Q: What are the two sequences?

A: The target is a bacterial DUF4258 domain-containing protein, or possibly one domain of it: MLEPPGLRFIRAHVRAKRYRLTTHATTVRLERSITIPALERALLTGEIIERYPHDRPYPSCLVFGWLASGDPLHVVCSRGNIEPALRIVTLYEPEDALWGSDYKTRKVRK

The binder is a nanobody, numbered sequentially along its chain, and starts as: QVQLVESGGGLVQAGDSLRLSCAASGRTSSVNGMGWFRQALGKEREFVAVINSYDGSTYYTDSVKGRFTISRDNAKNTVYLQMNSLKPEDTAVYYCARADGPPFYKLLDPNFYDYWGQGTQVTVSS

Backbone model:
């Protein structure tokens, strides 16, 4: 039975370089000029702010972290059946229209 | 600022086709999915079709499968609903909607959606 990735799982896999980005996540990362070290730093120092045990195709979670610029970053991580089990599904900078000033609280509950 | 504008509705006869369009404005980087919902007179708004932004997968309510096709033109930031073999029970106001951010499994729930168009009327006479 798969559970959403926890913070210890994420950090261990990031440190070991045992993860992969989806094609979509790679595209978005490059469009935003976010380096792999910057993504890894956000994951290693960030926090899980939402968990989605029913997400498809695999359970997932939302990590909030910071870029070196001071800009916030949201990273969607999933835990799958195939190695490397940690997957980076997408990333984006949270918009003020949808997220509170802490970047962790949705303005409208979903 | 995100705005969604539907077009393409109208009055048609059973068996006819219509193509709805939804032009979206604003940033697209956090879009999870876009889709179509409909509300018939006296009924609650119901899911019709959605396309996931991350992998392009599509989902349809059972009553429209095989007849309706959702598609997306990323260059124009526009989503379409091709409605074939229309039936009187398809009569409704059709709304375009957009959901940002995770999770993906909630794309069928209208309460998950952050932005809504004003709707376009589709009326199918027998």
């Amino acid at each position: 039975m798969l559970e959403p990735p926890g913070l210890r799982f994420i950090r261990a896999h990031v440190r070991a370089k045992r993860y992969r980005l989806t094609t979509h996540a790679t595209t978005v990362r490059l469009e935003r000029s976010i380096t792999i070290p910057a993504l890894e730093r956000a994951l290693l120092t960030g926090e899980i702010i939402e968990r989605y045990p029913h997400d498809r195709p695999y359970p997932s979670c939302l990590v909030f972290g910071w870029l070196a610029s001071g800009d916030p970053l949201h990273v969607v991580c999933s835990r799958g059946n195939i190695e490397p089990a940690l997957r980076i599904v997408t990333l984006y900078e949270p918009e003020d229209a949808l997220w509170g000033s802490d970047y962790k609280t949705r303005k409208v509950r979903k | 600022q995100v705005q969604l504008v539907e077009s393409g509705g109208g009055l048609v006869q059973a068996g006819d086709s219509l193509r709805l369009s939804c032009a979206a404005s604003g940033r697209t980087s956090s879009v999870n999915g876009m889709g179509w919902f409909r509300q018939a007179l006296g009924k609650e708004r119901e899911f019709v079709a959605v396309i996931n932004s991350y992998d392009g997968s599509t989902y349809y309510t059972d009553s429209v499968k095989g007849r309706f096709t959702i598609s997306r033109d990323n260059a124009k930031n526009t989503v379409y609903l091709q409605m074939n073999s229309l039936k009187p029970e398809d009569t409704a106001v059709y709304y375009c909607a957009r959901a940002d951010g995770p999770p993906f499994y909630k794309l069928l729930d209208p309460n998950f959606y952050d932005y809504w168009g004003q709707g376009t009327q589709v009326t199918v006479s027998s």

None of these nanobodies has been made or assayed; all structures and binding effects are predictions.

Q: Where does it sit?

A: The target's site spans helical residues such as His24 and Arg32, strand residues including Tyr52, Leu62, Val76 and Tyr92, and loop residues such as Asp55, Glu95, Leu98 and Lys110. The nanobody's CDR3 loop supplies most contacts, with Pro102 nestled against those four strand residues. CDR1 and CDR2 add a few more.

Q: In CDR3, Pro103 rests on the target's Tyr52. What does proline 103 to isoleucine do?

A: Predicted affinity is far lower, and the mutant cannot be placed reliably on the target. Isoleucine is also hydrophobic, but lacks the ring that restricts the backbone, so proline probably helps shape this loop.

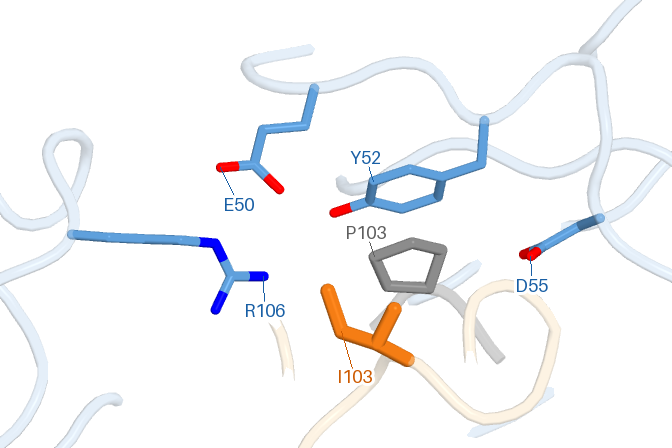
Proline 103 to isoleucine beside Glu50, Tyr52, Asp55 and Arg106, with the old side chain gray, the new one orange and target residues blue. Dashes in these pictures mark polar contacts in a single prediction; the description keeps to bonds found in a majority of the models.

Q: Also in CDR3, Tyr105 lies against the target's His54 and Asp55, while Asp114 touches Leu98 and forms a salt bridge with Lys110. What about tyrosine 105 to arginine with aspartate 114 to glycine?

A: The modelled interface deteriorates sharply. Arg105 keeps His54 and a backbone hydrogen bond to Asp55 but no longer packs against Asp55, and Gly114 loses the salt bridge. A new bridge from the binder's Arg98 to the target's Glu95 does not compensate. Lost packing may be responsible, at either position.

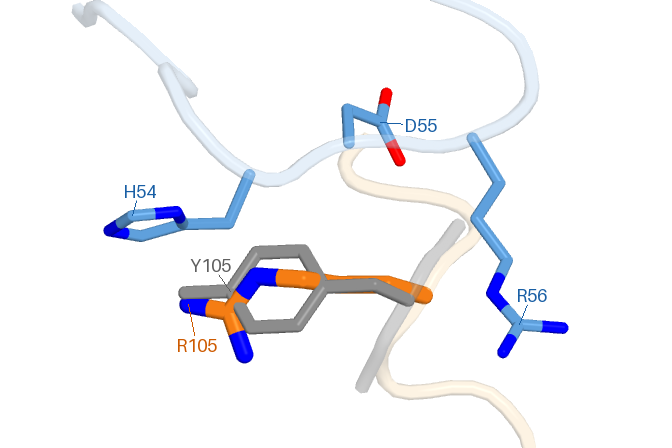
Tyrosine 105 to arginine, with the target's His54, Asp55 and Arg56.

Q: CDR1's Arg27 sits near the target's like-charged Arg32, and CDR3's Tyr115 leans on Leu98. How does arginine 27 to proline with tyrosine 115 to phenylalanine fare?

A: It scores below the working design, still the starting sequence. Pro27 only grazes the target's Glu95, and Phe115 keeps Leu98. Proline may constrain CDR1 awkwardly, or the lost hydroxyl may matter; the contacts do not say.

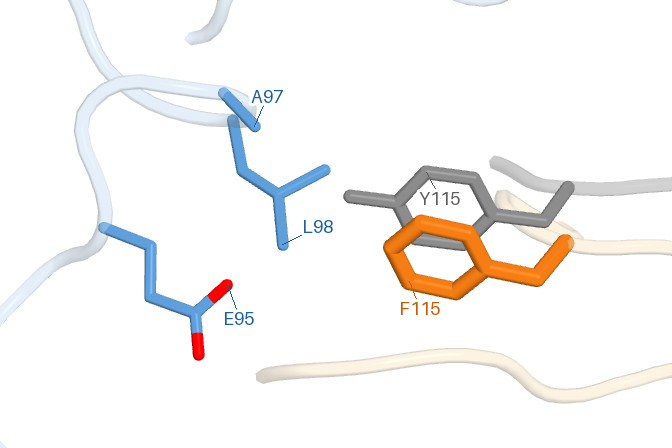
Tyrosine 115 to phenylalanine, with the target's Glu95, Ala97 and Leu98.

Q: Ser30 in CDR1 meets the target's Tyr92, and Ser53 in CDR2 brushes His24. What follows from serine 30 to leucine plus serine 53 to glycine?

A: The pair is predicted to impair binding. Both contacts persist, leaving no obvious cause. Leucine might be too bulky, or glycine might loosen CDR2.

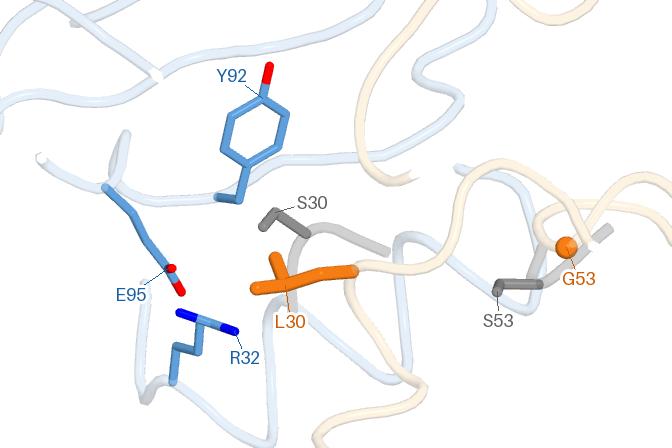
Serine 30 to leucine and serine 53 to glycine, with the target's Arg32, Tyr92 and Glu95.

Q: What about aspartate 114 to asparagine alone, at the salt bridge to the target's Lys110?

A: Predicted affinity is essentially unchanged, and the working design stays. Asn114 retains Leu98 without the bridge, while the binder's Tyr54 loses touch with the target's Thr90. The charge pair seems to contribute little, as is common when water competes for it.

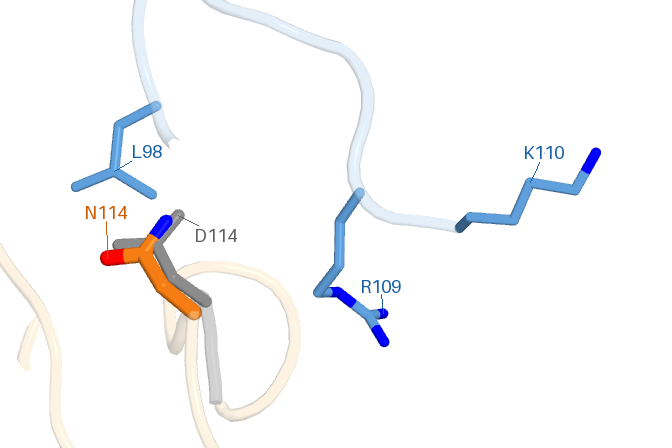
Aspartate 114 to asparagine, with the target's Leu98, Arg109 and Lys110.

Q: CDR3's Phe112 packs against the target's Lys110 and shares a backbone hydrogen bond with it. What if phenylalanine 112 to asparagine accompanies tyrosine 105 to leucine, beside His54 and Asp55?

A: This mutant scores far below the working design. Asn112 makes no lasting contact. Leu105 keeps His54 and the backbone bond, but packs on Arg56 in place of Asp55. Two broad aromatic surfaces disappear together, and either loss could account for the drop.

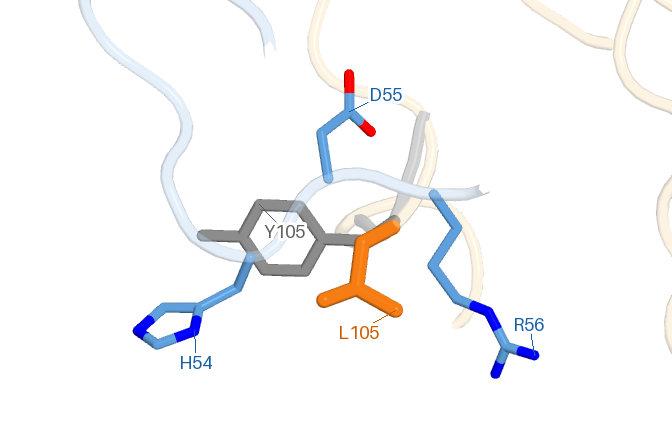
Tyrosine 105 to leucine, with the target's His54, Asp55 and Arg56.

Q: Asp100 in CDR3 touches the target's Leu98, makes a backbone hydrogen bond with Lys110 and lies near the like-charged Glu95. And aspartate 100 to glutamine?

A: Predicted affinity is lower. Gln100 removes the charge conflict, touches Tyr92, Glu95 and Leu98, and hydrogen-bonds to Trp99, but the bond to Lys110 is gone. That backbone link may be worth more than the additions.

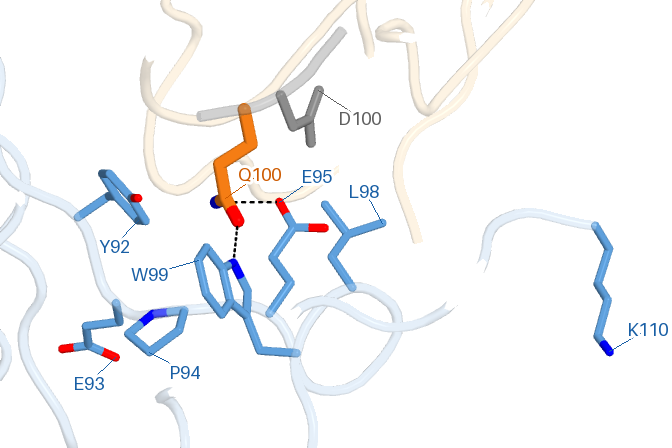
Aspartate 100 to glutamine, with target residues including Tyr92, Glu95, Leu98, Trp99 and Lys110.

Q: Back at the contact with the target's Tyr92, what does serine 30 to tyrosine do?

A: The modelled interface deteriorates. Tyr30 keeps Tyr92, reaches Glu95 and hydrogen-bonds to the backbone of Glu93. The contacts alone do not explain this, though accommodating a large ring may carry a cost.

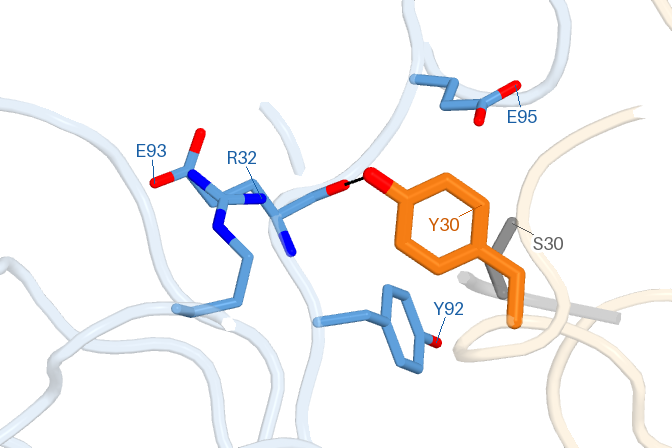
Serine 30 to tyrosine, with the target's Arg32, Tyr92, Glu93 and Glu95.

Q: CDR1's Asn32 has no stable target contact, and Tyr115 rests on the target's Leu98. How about asparagine 32 to serine with tyrosine 115 to tryptophan?

A: Together they are predicted to improve binding, and both enter the working design. Ser32 still makes no stable contact, while Trp115 covers Ala97 as well as Leu98. The larger ring plausibly suits this hydrophobic patch, but serine could also help indirectly through loop shape.

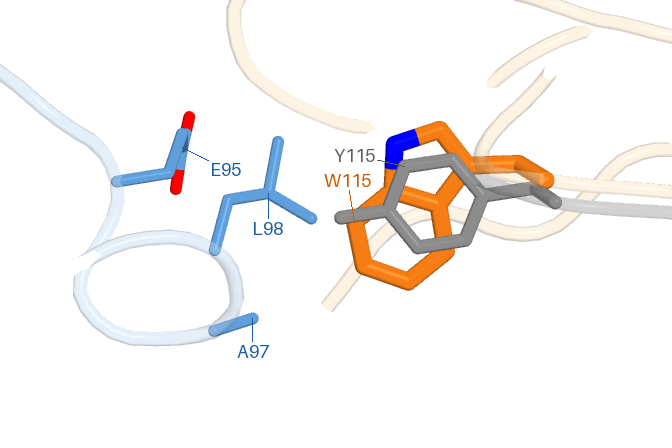
Tyrosine 115 to tryptophan, with the target's Glu95, Ala97 and Leu98.

Q: In that design, what happens with serine 30 to arginine, again next to the target's Tyr92?

A: It scores below the working design, although Arg30 keeps Tyr92 and forms a salt bridge with Glu95. Leucine, tyrosine and arginine here all appear in mutants with lower predicted affinity, suggesting that a small side chain fits best.

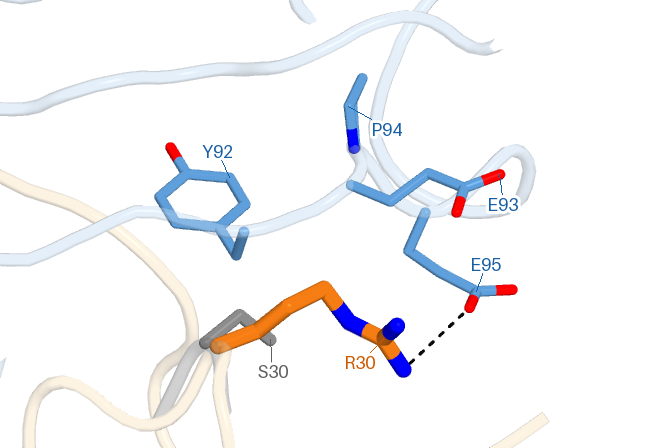
Serine 30 to arginine, with the target's Tyr92, Glu93, Pro94 and Glu95.

Q: CDR3's Phe104 touches the target's Asp55 and Val89, with a backbone hydrogen bond to Asp55; Trp115 covers Ala97 and Leu98. What of phenylalanine 104 to tyrosine plus tryptophan 115 to isoleucine?

A: Predicted affinity is much lower. Tyr104 preserves the old contacts, but Ile115 holds none steadily. The binder's Phe112 and Asp114 turn to the target's Arg109, Asp100 loses its bond to Lys110, and Pro102 leaves Tyr92. Losing the ring at 115 may unsettle CDR3, though the added hydroxyl at 104 cannot be excluded.

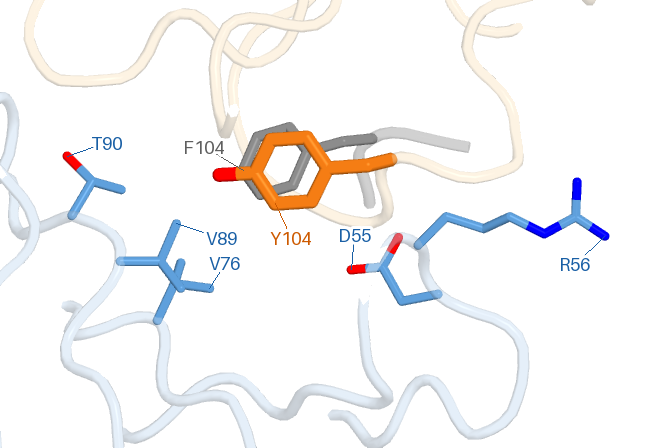
Phenylalanine 104 to tyrosine, with the target's Asp55, Arg56, Val76, Val89 and Thr90.

Q: Arg27 now presses against the target's Arg32 and forms a salt bridge with Glu93. What does arginine 27 to asparagine change?

A: The mutant scores about level with the working design and is not adopted. Asn27 only skims Arg32 and Glu95. Losing a repulsion and an attraction together may roughly cancel out.

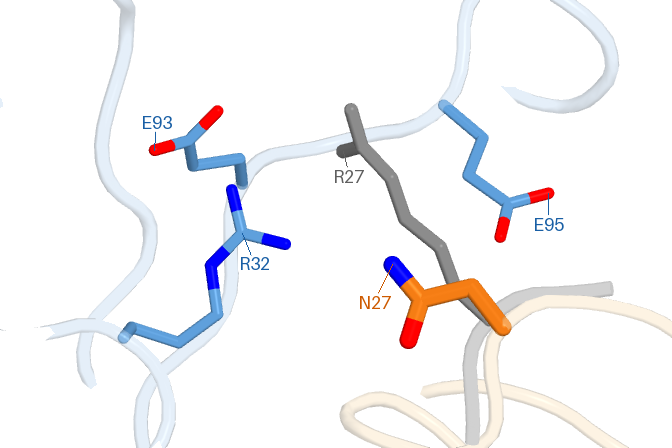
Arginine 27 to asparagine, with the target's Arg32, Glu93 and Glu95.

Q: Lys106 in CDR3 hydrogen-bonds to the backbone of the target's Lys110. And lysine 106 to proline?

A: It is predicted to impair binding severely, with no dependable placement on the target. Proline cannot donate that hydrogen bond, and its ring may also distort the loop.

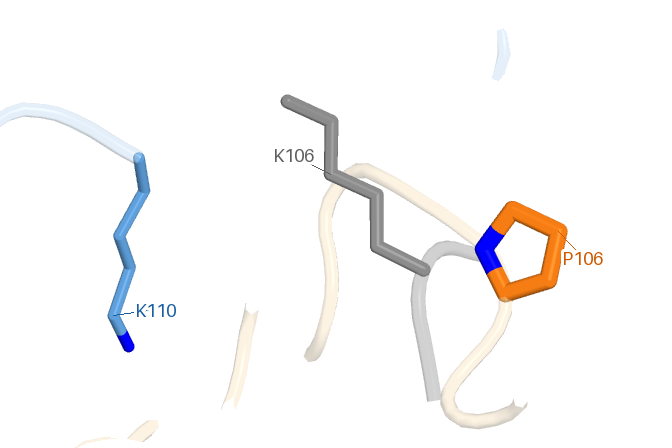
Lysine 106 to proline, overlaid on the earlier design's pose, with the target's Lys110.

Q: Ser53 has only a glancing contact with the target's His24. What about serine 53 to tyrosine?

A: The modelled interface improves, and Tyr53 joins the working design. It gains a backbone hydrogen bond with His24, while the binder's Phe104 shifts its packing from Asp55 and Val89 to Arg56. The ring itself shows no packing on the target, so it may act by repositioning CDR2.

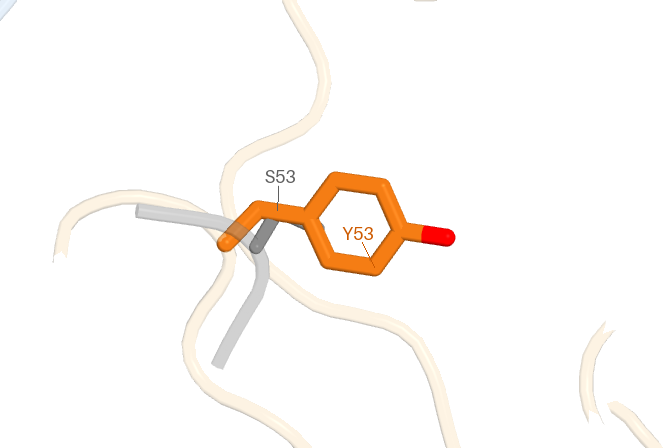
Serine 53 to tyrosine, with no target residue near enough to be drawn.

Q: Phe112 lies against the target's Lys110. How does phenylalanine 112 to tyrosine do?

A: Predicted affinity is about the same, so phenylalanine stays. Tyr112 keeps that contact, and the binder's Ser29 picks up the target's Val28. Either ring can probably lie along the lysine's hydrocarbon stem, with the hydroxyl adding little.

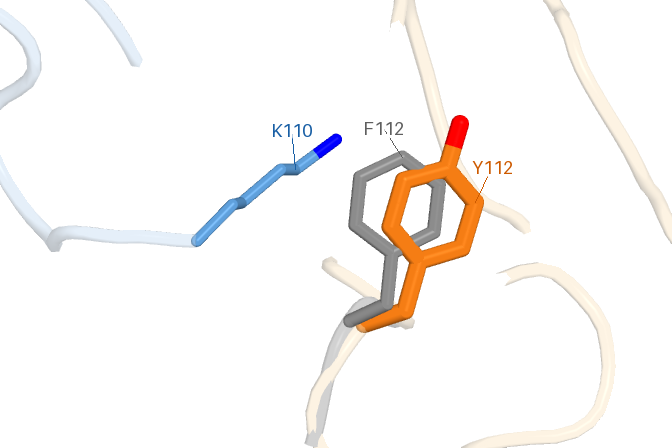
Phenylalanine 112 to tyrosine, with the target's Lys110.

Q: CDR2's Tyr54 touches the target's His24, Val89 and Thr90, and Asp114 pairs with Lys110. What about tyrosine 54 to phenylalanine with aspartate 114 to glutamate?

A: The combination scores below the working design. Phe54 loses Thr90, Glu114 keeps the bridge and Leu98, and the binder's Phe104 returns to Asp55 and Val89. The missing hydroxyl or the longer acid could be responsible.

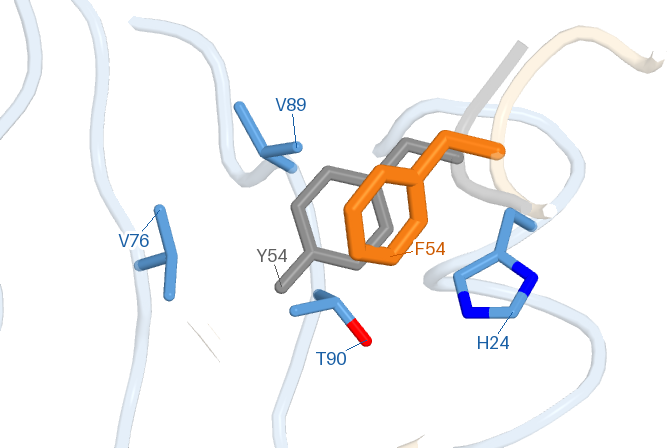
Tyrosine 54 to phenylalanine, with the target's His24, Val76, Val89 and Thr90.

Q: CDR3's Gly101 just brushes the target's Tyr92, and Phe112 rests on Lys110. What comes of glycine 101 to tyrosine plus phenylalanine 112 to tryptophan?

A: The modelled interface deteriorates greatly. Tyr101 reaches Tyr92, Leu98 and Trp99 and bonds to Glu95's backbone, while Trp112 moves to Arg106 and Arg109. Meanwhile the binder's Ser30 leaves Tyr92, and the backbone bonds from Tyr53 to His24 and Asp100 to Lys110 vanish. The added bulk, at one or both positions, probably displaces the loops.

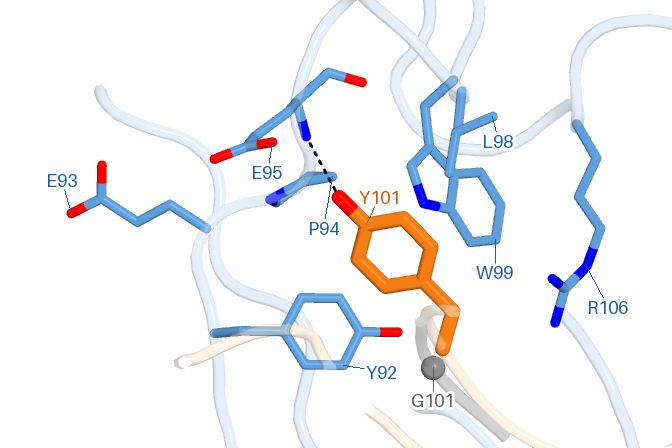
Glycine 101 to tyrosine, with target residues including Tyr92, Glu95, Leu98, Trp99 and Arg106.

Q: Phe104 now touches the target's Arg56 and keeps its backbone bond with Asp55. What does phenylalanine 104 to leucine do?

A: Predicted affinity is higher, and Leu104 enters the working design. It retains the backbone bond and gives up Arg56. No new contact explains the gain; perhaps a smaller side chain lets the loop settle more easily.

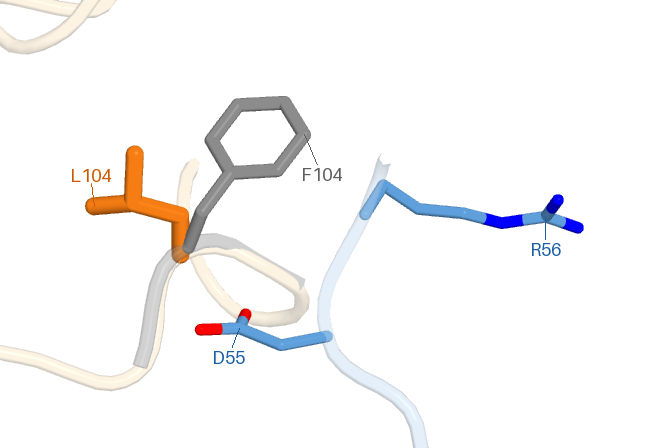
Phenylalanine 104 to leucine, with the target's Asp55 and Arg56.

Q: Which design is best overall?

A: The one combining asparagine 32 to serine, serine 53 to tyrosine, phenylalanine 104 to leucine and tyrosine 115 to tryptophan. It scores far above the start, with a confidently modelled interface: QVQLVESGGGLVQAGDSLRLSCAASGRTSSVSGMGWFRQALGKEREFVAVINYYDGSTYYTDSVKGRFTISRDNAKNTVYLQMNSLKPEDTAVYYCARADGPPLYKLLDPNFYDWWGQGTQVTVSS

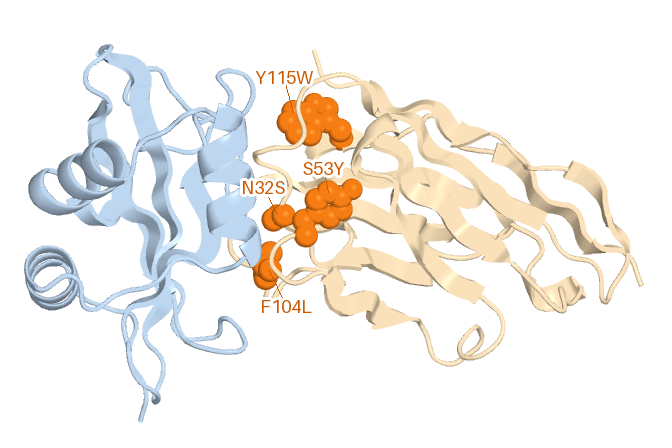
The whole final complex, with the target pale blue, the binder pale orange and side chains that differ from the start as orange spheres.

Q: What does this target want from a binder?

A: The predictions favor a precisely shaped CDR3. Pro102, never varied, occupies the target's hydrophobic strand surface, with Pro103 beside it. Binder positions 104 and 105 make backbone bonds with the target's Asp55, while Asp100 and Lys106 hydrogen-bond to its Lys110. Leucine is preferred at 104 and tyrosine at 53 in CDR2, with a small serine at 30 in CDR1.

They also lean toward Tyr54, Tyr105, phenylalanine or tyrosine at 112, and Trp115 over the target's Leu98, though that evidence comes largely from paired mutations. The charges at binder positions 27 and 114 appear dispensable.

They disfavor replacing Pro103 with isoleucine, putting proline at 106, enlarging 30, and enlarging 101 and 112 together. Extra contacts or salt bridges bring no assured gain in predicted affinity, especially when existing backbone hydrogen bonds are lost in exchange.